Fitting antibody side chains to a MarR-family regulator

How does an antibody cover a surface where oily side chains sit right beside charged and polar ones? Burying the first kind usually helps, while burying the others costs energy unless something replaces the water they lose. This mostly helical site on a MarR-family transcriptional regulator from Clostridium poses just that problem. All structures and outcomes here are computed predictions, not experimental measurements.

The target sequence: MGKNTQCVGRYISMLYRASNCYINKELCKYGIGSGQYIFLLYVFNNNGCNQEEISTVLNIDKGTTARALQKLEKEGYINKEIDKNDRRINHIIITKKGSEIKNIIIKILNSWEKMLYSDFTEKEKKELLKLLEKASLNCHNYKAK

The starting antibody Fv: VH: QVQLQESGPGLVKPSETLSLTCTVSGFSFGGQSFHWVRQAPGKGLEWLGVIRDDGTTEYNTPFTSRLTISVDTSKNQFSLKLSSVTAADTAVYYCAREFYFVMNHWGQGTLVTVSS VL: EIVLTQSPDFQSVTPKEKVTITCRASQSVGIFLHWYQQKPDQSPKLLIKHASILNSGIPSRFSGSGSGTDFTLTINSLEAEDAATYYCQQAFKYPWTFGQGTKLEIK

The predicted pose of the binder on its target:
Amino acid sequence: MGKNTQCVGRYISMLYRASNCYINKELCKYGIGSGQYIFLLYVFNNNGCNQEEISTVLNIDKGTTARALQKLEKEGYINKEIDKNDRRINHIIITKKGSEIKNIIIKILNSWEKMLYSDFTEKEKKELLKLLEKASLNCHNYKAK
Amino acid sequence: QVQLQESGPGLVKPSETLSLTCTVSGFSFGGQSFHWVRQAPGKGLEWLGVIRDDGTTEYNTPFTSRLTISVDTSKNQFSLKLSSVTAADTAVYYCAREFYFVMNHWGQGTLVTVSS
Amino acid sequence: EIVLTQSPDFQSVTPKEKVTITCRASQSVGIFLHWYQQKPDQSPKLLIKHASILNSGIPSRFSGSGSGTDFTLTINSLEAEDAATYYCQQAFKYPWTFGQGTKLEIK
């Protein structure tokens, strides 16, 4: 296919790398980075969730999920607790240290989004979010097949 | 812990506007959406609509001309207005909080009766 | 709009039996299918999210399976407290929709 290469994938890759660069820079002094923060955000809103849930909902493979959670545990942001009824299940619990970094992560993400949207109208912001949501569901549905 | 509580008049006259408020406590990180779901007596659950953090909405098709969902983030409240009600709008109305495509917290529900 | 059809509409069940409730979607919803339990005069209670993930605090006798168009809720050893109406719900495409419900009663 020798066609125009302005497919959505190019821009997704550029945005992903740019966000990773920014987030790694801002979080490195906390022992974490772009590979871990999304998992912390999920657990902030779903304290006590299991590891399989995180992998499924975020649509991230089990190995990557496991490594990110292991790093977060090593850095003291989460604990793993074995389920009382099924020892194959680990529940992911936010620690006090994890709770304390929440606002720092939110501030960092807000700063990045402010830069990203610096010349957007409110209509453009809302439409972009709506379209990205739709595309994300399509990707998740395809993988589940 | 996130908790939701519906409030508003339990009785509404036909042709008037049904107005409800959902108060959210135990506020958590953003990226949430808030839904209204209703259940007529003896019937199943009916999804009415959703509002996202940024104020954008989606409404179920039969309600697009009558339904308005709004949010006041400073008060941790979101509201439902349903205009031109009839007896068919008599139901228990639930508000619910969504995170990652799951309505994981529900209010207790409030019965609204449409009667003369 | 995606129609969810549950089966059966009603079932009278002896305690400790295995109960199976099905939900069929009119088009694929991937794993964006959730199960709720509702007892009289109560709000719906989330049981299973994303087809197969047990919600926190829900007894392990409940399980869910399926993807795409065909989904199953299973109660492996029915307890008296499980008498309720059960709904499936899809979150893949607006408008979100519920199945018509399955009422379970204890014999």

Antibody residues are marked heavy or light, and numbering runs sequentially along each chain. Each mutant is built on and compared with the baseline, the best design so far, and its mutations carry forward only if it is favored.

Heavy p.Arg52Trp is strongly disfavored by the calculation. This CDR-H2 arginine forms a salt bridge with target Glu133, and the mutant has no reliable predicted placement on the target. Tryptophan cannot supply the positive charge, and its bulk may add to the trouble.

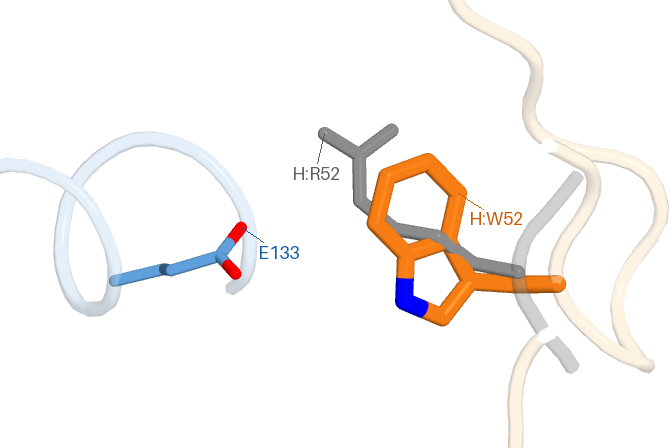
Heavy p.Arg52Trp beside target Glu133, with the old side chain gray, the new one orange and target residues blue. Each close-up shows one of several predicted models, with close polar atoms joined by dashes; only those that persist from model to model count as bonds in the text.

The calculation disfavors heavy p.Phe101Thr, in CDR-H3. The phenylalanine rests against target Glu133 and Leu137. Threonine is probably too small to cover that surface, though the mutant complex is too uncertain to show its contacts.

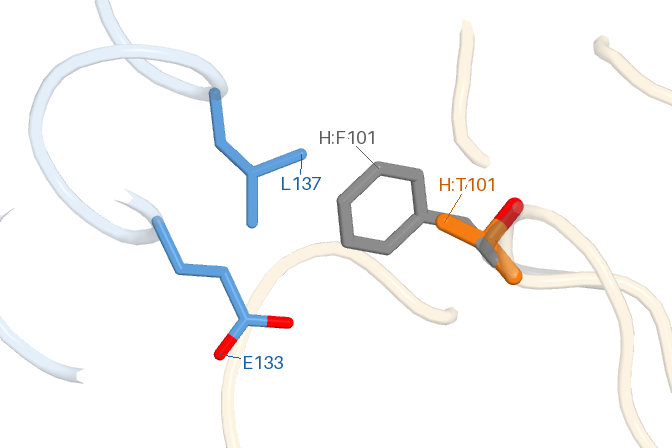
Heavy p.Phe101Thr with target Glu133 and Leu137.

Heavy p.Phe101Tyr + light p.Gly30Glu is strongly disfavored. One mutation adds a hydroxyl to the ring beside target Glu133 and Leu137. The other puts an acid in CDR-L1, where the glycine backbone hydrogen bonds to target Asn141. No trustworthy arrangement emerges, and either change could be responsible.

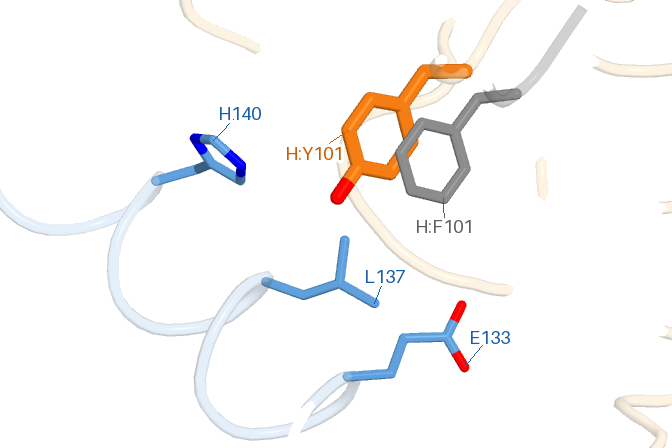
Heavy p.Phe101Tyr with target Glu133, Leu137 and His140.

Light p.Ser28Gly comes out neutral. This CDR-L1 position loses its hydrogen bond to target Asn141, and heavy Phe29 leaves target Leu41 and Ile106. Meanwhile heavy Arg97 meets target Asn45 and light Tyr94 hydrogen bonds to target Glu133, which may compensate. The serine stays.

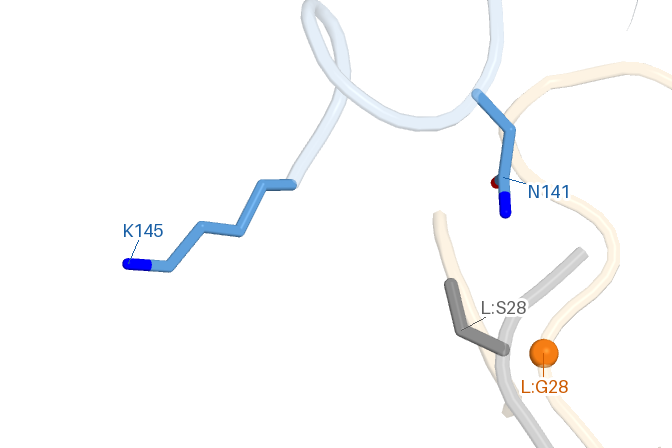
Light p.Ser28Gly with target Asn141 and Lys145.

With light p.Ile31Trp, the mutant is disfavored. The CDR-L1 isoleucine lies against target His140. A much larger indole ring may not fit there, but without a dependable model of the complex that remains a guess.

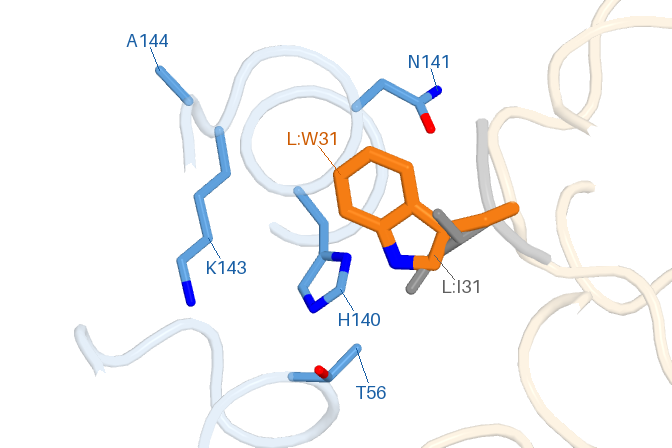
Light p.Ile31Trp with target Thr56, His140, Asn141, Lys143 and Ala144.

Heavy p.Phe101Trp is favored by the calculation and becomes the baseline. Tryptophan keeps the packing against target Leu137, and its ring NH offers something phenylalanine lacks, a hydrogen bond to target Glu133. That combination plausibly suits a leucine next to an acid. Hydrogen bonds also appear from heavy Gln32 to target Asn45 and from light Tyr94 to target Glu133, while heavy Phe29 loses target Leu41.

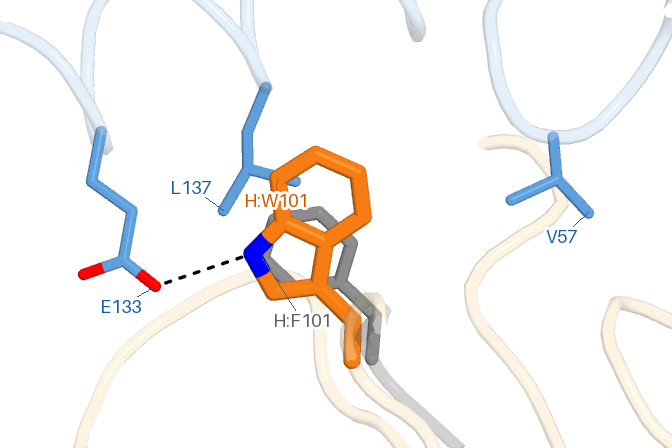
Heavy p.Phe101Trp with target Val57, Glu133 and Leu137.

The pair light p.Ile31Leu + light p.Ile53Thr is disfavored. The new leucine touches target Ala144 instead of His140. In CDR-L2, the smaller threonine keeps target Glu53 but loses Thr56. Light Lys49 gains packing against target Glu53, apparently too little to compensate, and the two mutations' effects cannot be separated.

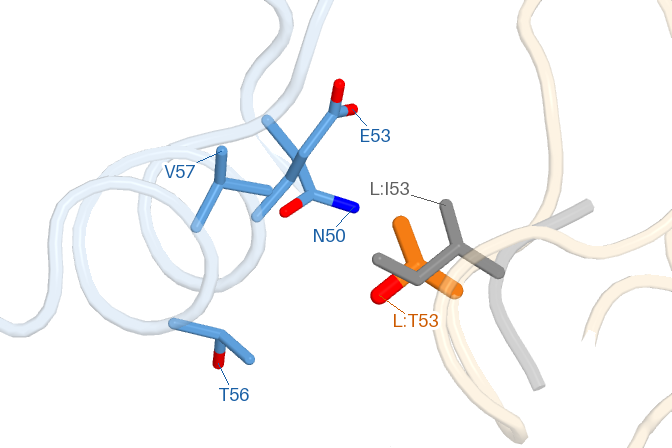
Light p.Ile53Thr with target Asn50, Glu53, Thr56 and Val57.

The calculation favors heavy p.Phe99Tyr, which joins the baseline. This CDR-H3 ring still sits against target Tyr42 and Asn45, and now also hydrogen bonds to that asparagine. Heavy Trp101 gains packing against target Glu133 as well. The likely benefit is a polar contact added without giving up the aromatic fit.

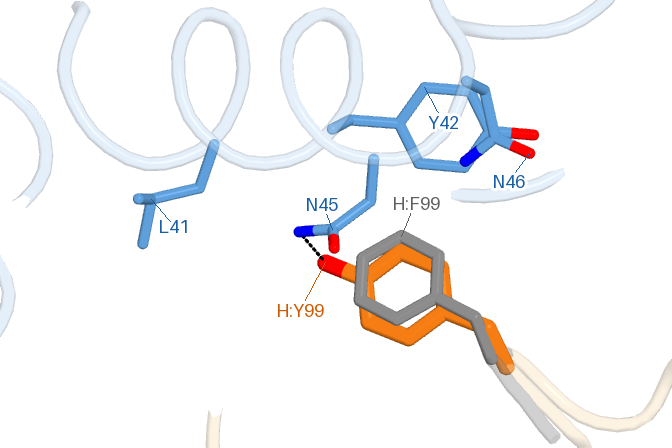
Heavy p.Phe99Tyr with target Leu41, Tyr42, Asn45 and Asn46.

Light p.Phe32Lys, in CDR-L1, is disfavored. Phenylalanine covers target Leu137 and His140. Lysine keeps the histidine contact and hydrogen bonds to target His140 and Asn141, but abandons the leucine. Among other shifts, light Gly30 loses its backbone bond to target Asn141. New hydrogen bonds seem a poor trade for nonpolar cover here.

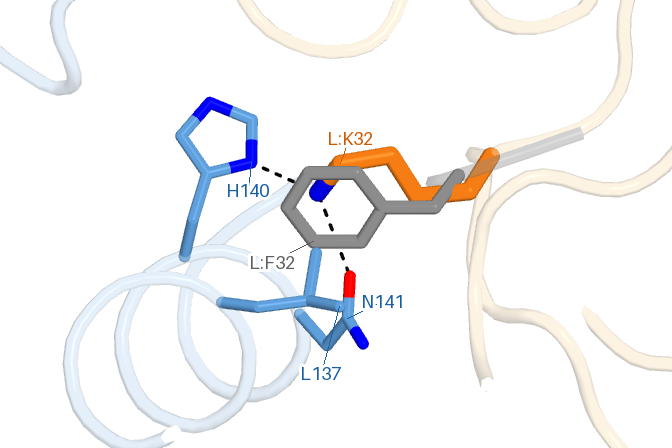
Light p.Phe32Lys with target Leu137, His140 and Asn141.

Heavy p.Thr57Trp makes no appreciable difference and is not kept. In CDR-H2, a backbone hydrogen bond to target Lys130 gives way to packing against target Lys126, while heavy Asp54 and Glu58 gain packing on target Lys125 and Lys130, respectively. Gains and losses may simply cancel.

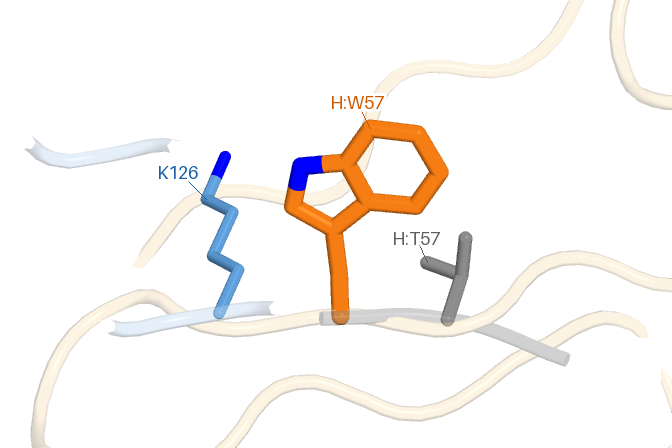
Heavy p.Thr57Trp with target Lys126.

Heavy p.Gly30Tyr + light p.Gly30Lys is favored, and both mutations enter the baseline. In CDR-H1, where glycine makes no lasting contact, tyrosine lies along target Ile106, Leu109, Asn110 and Glu113 and hydrogen bonds to the glutamate. In CDR-L1, the backbone bond to target Asn141 is replaced by bonds from lysine to the backbone of target Leu137 and Asn138. Light Phe92 loses touch with target Asn141. Both the newly covered helix surface and an amine paired with backbone oxygens could help, but neither mutation is tested alone.

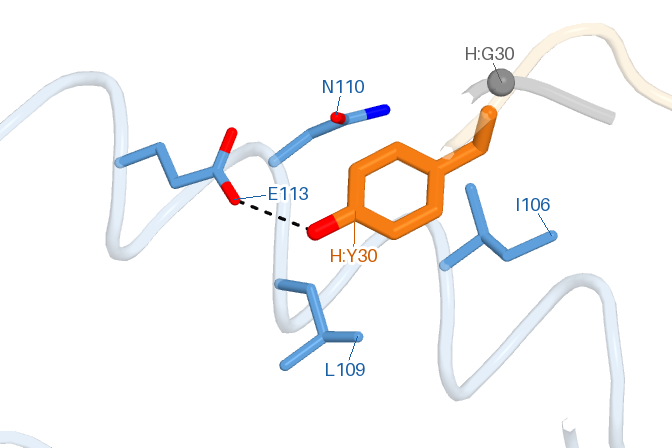
Heavy p.Gly30Tyr with target Ile106, Leu109, Asn110 and Glu113.

In CDR-L3, light p.Tyr94Asp is disfavored by the calculation. Tyrosine touches and hydrogen bonds to target Glu133, whereas aspartate holds no stable contact. It is probably too short, and its charge may repel the glutamate. Heavy Tyr30, heavy Arg97 and light Lys30 also lose contacts.

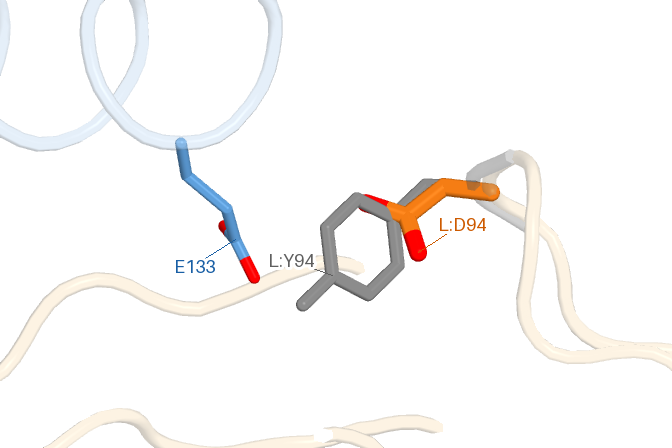
Light p.Tyr94Asp with target Glu133.

The calculation disfavors heavy p.Tyr100Gly. This CDR-H3 tyrosine nestles among target Tyr42, Val57 and Leu58, while glycine only grazes the valine. Removing the ring likely leaves that hydrophobic patch uncovered and loosens the loop. Heavy Tyr30 also loses packing against target Asn110 and Glu113.

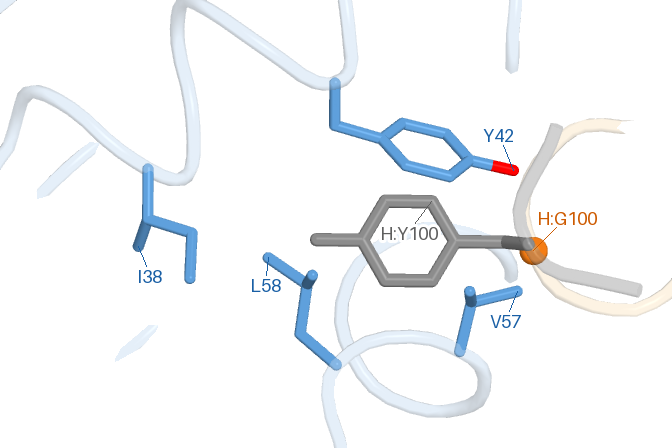
Heavy p.Tyr100Gly with target Ile38, Tyr42, Val57 and Leu58.

Heavy p.Trp101Phe + light p.Phe32Leu is disfavored. The restored phenylalanine keeps packing against target Glu133 and Leu137, but lacks the hydrogen bond to the glutamate and the contact with target Ser136. Light Leu32 still reaches target Leu137 and His140, while heavy Arg97 and light Lys30 lose hydrogen bonds. The result fits the earlier preference for tryptophan, though the leucine may contribute.

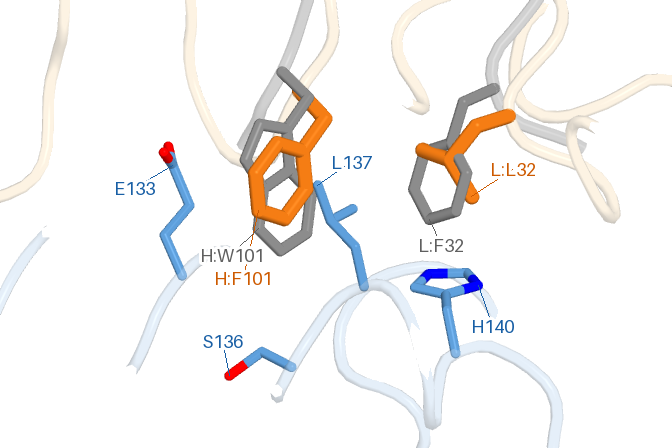
Heavy p.Trp101Phe + light p.Phe32Leu with target Glu133, Ser136, Leu137 and His140.

Heavy p.Asn104Thr is neither favored nor disfavored, so the baseline stands. The CDR-H3 asparagine only brushes target Asn45 and Asn46, and threonine brushes just the latter, suggesting a peripheral position. Heavy Ser28 gains a hydrogen bond to target Lys102 as heavy Arg97 loses its bond to target Asn45.

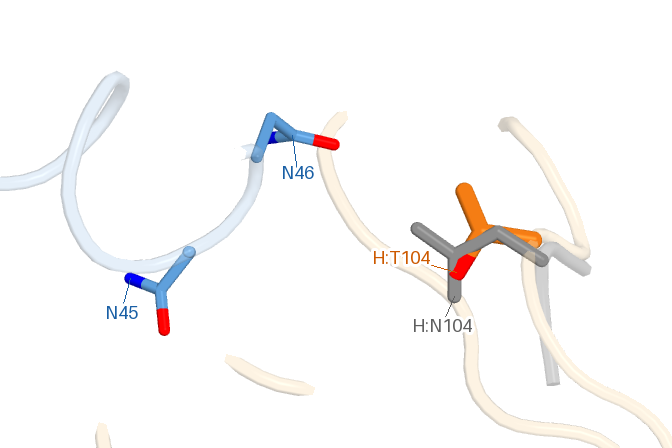
Heavy p.Asn104Thr with target Asn45 and Asn46.

The best design overall carries heavy p.Gly30Tyr + heavy p.Phe99Tyr + heavy p.Phe101Trp + light p.Gly30Lys. The calculation strongly favors it over the start and predicts its interface with confidence.

Its sequence: VH: QVQLQESGPGLVKPSETLSLTCTVSGFSFYGQSFHWVRQAPGKGLEWLGVIRDDGTTEYNTPFTSRLTISVDTSKNQFSLKLSSVTAADTAVYYCAREYYWVMNHWGQGTLVTVSS VL: EIVLTQSPDFQSVTPKEKVTITCRASQSVKIFLHWYQQKPDQSPKLLIKHASILNSGIPSRFSGSGSGTDFTLTINSLEAEDAATYYCQQAFKYPWTFGQGTKLEIK

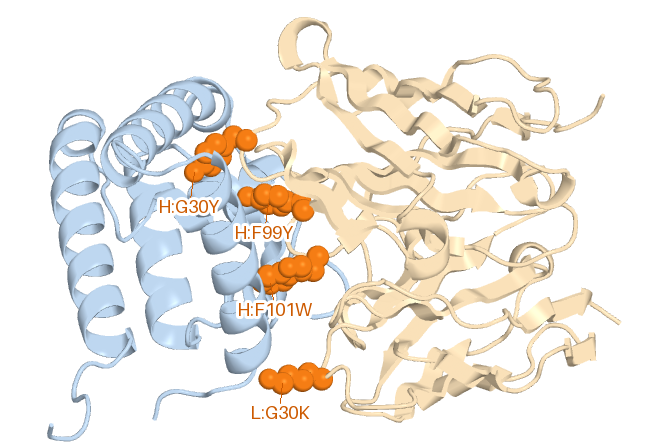
The final complex, with the target pale blue, the antibody pale orange and side chains that differ from the start as orange spheres.

Against this target, the predictions favor an aromatic CDR-H3 whose rings also serve nearby polar groups. Heavy Tyr99 packs and hydrogen bonds at target Asn45, heavy Tyr100 covers target Tyr42, Val57 and Leu58, and heavy Trp101 spans target Leu137 and Glu133. That glutamate is also met by a positive charge from heavy Arg52 and a hydrogen bond from light Tyr94.

Around this core, the predictions favor keeping nonpolar light Ile31 and Phe32 over target His140, with the phenylalanine also covering target Leu137. As a pair, they favor heavy Tyr30 along the target helix from Ile106 to Glu113 and light Lys30 at the target backbone near Asn138. The changes to avoid are shrinking the central rings, trading heavy Arg52 or light Ile31 for tryptophan, putting lysine in place of light Phe32, and placing an acid at light position 94, beside target Glu133.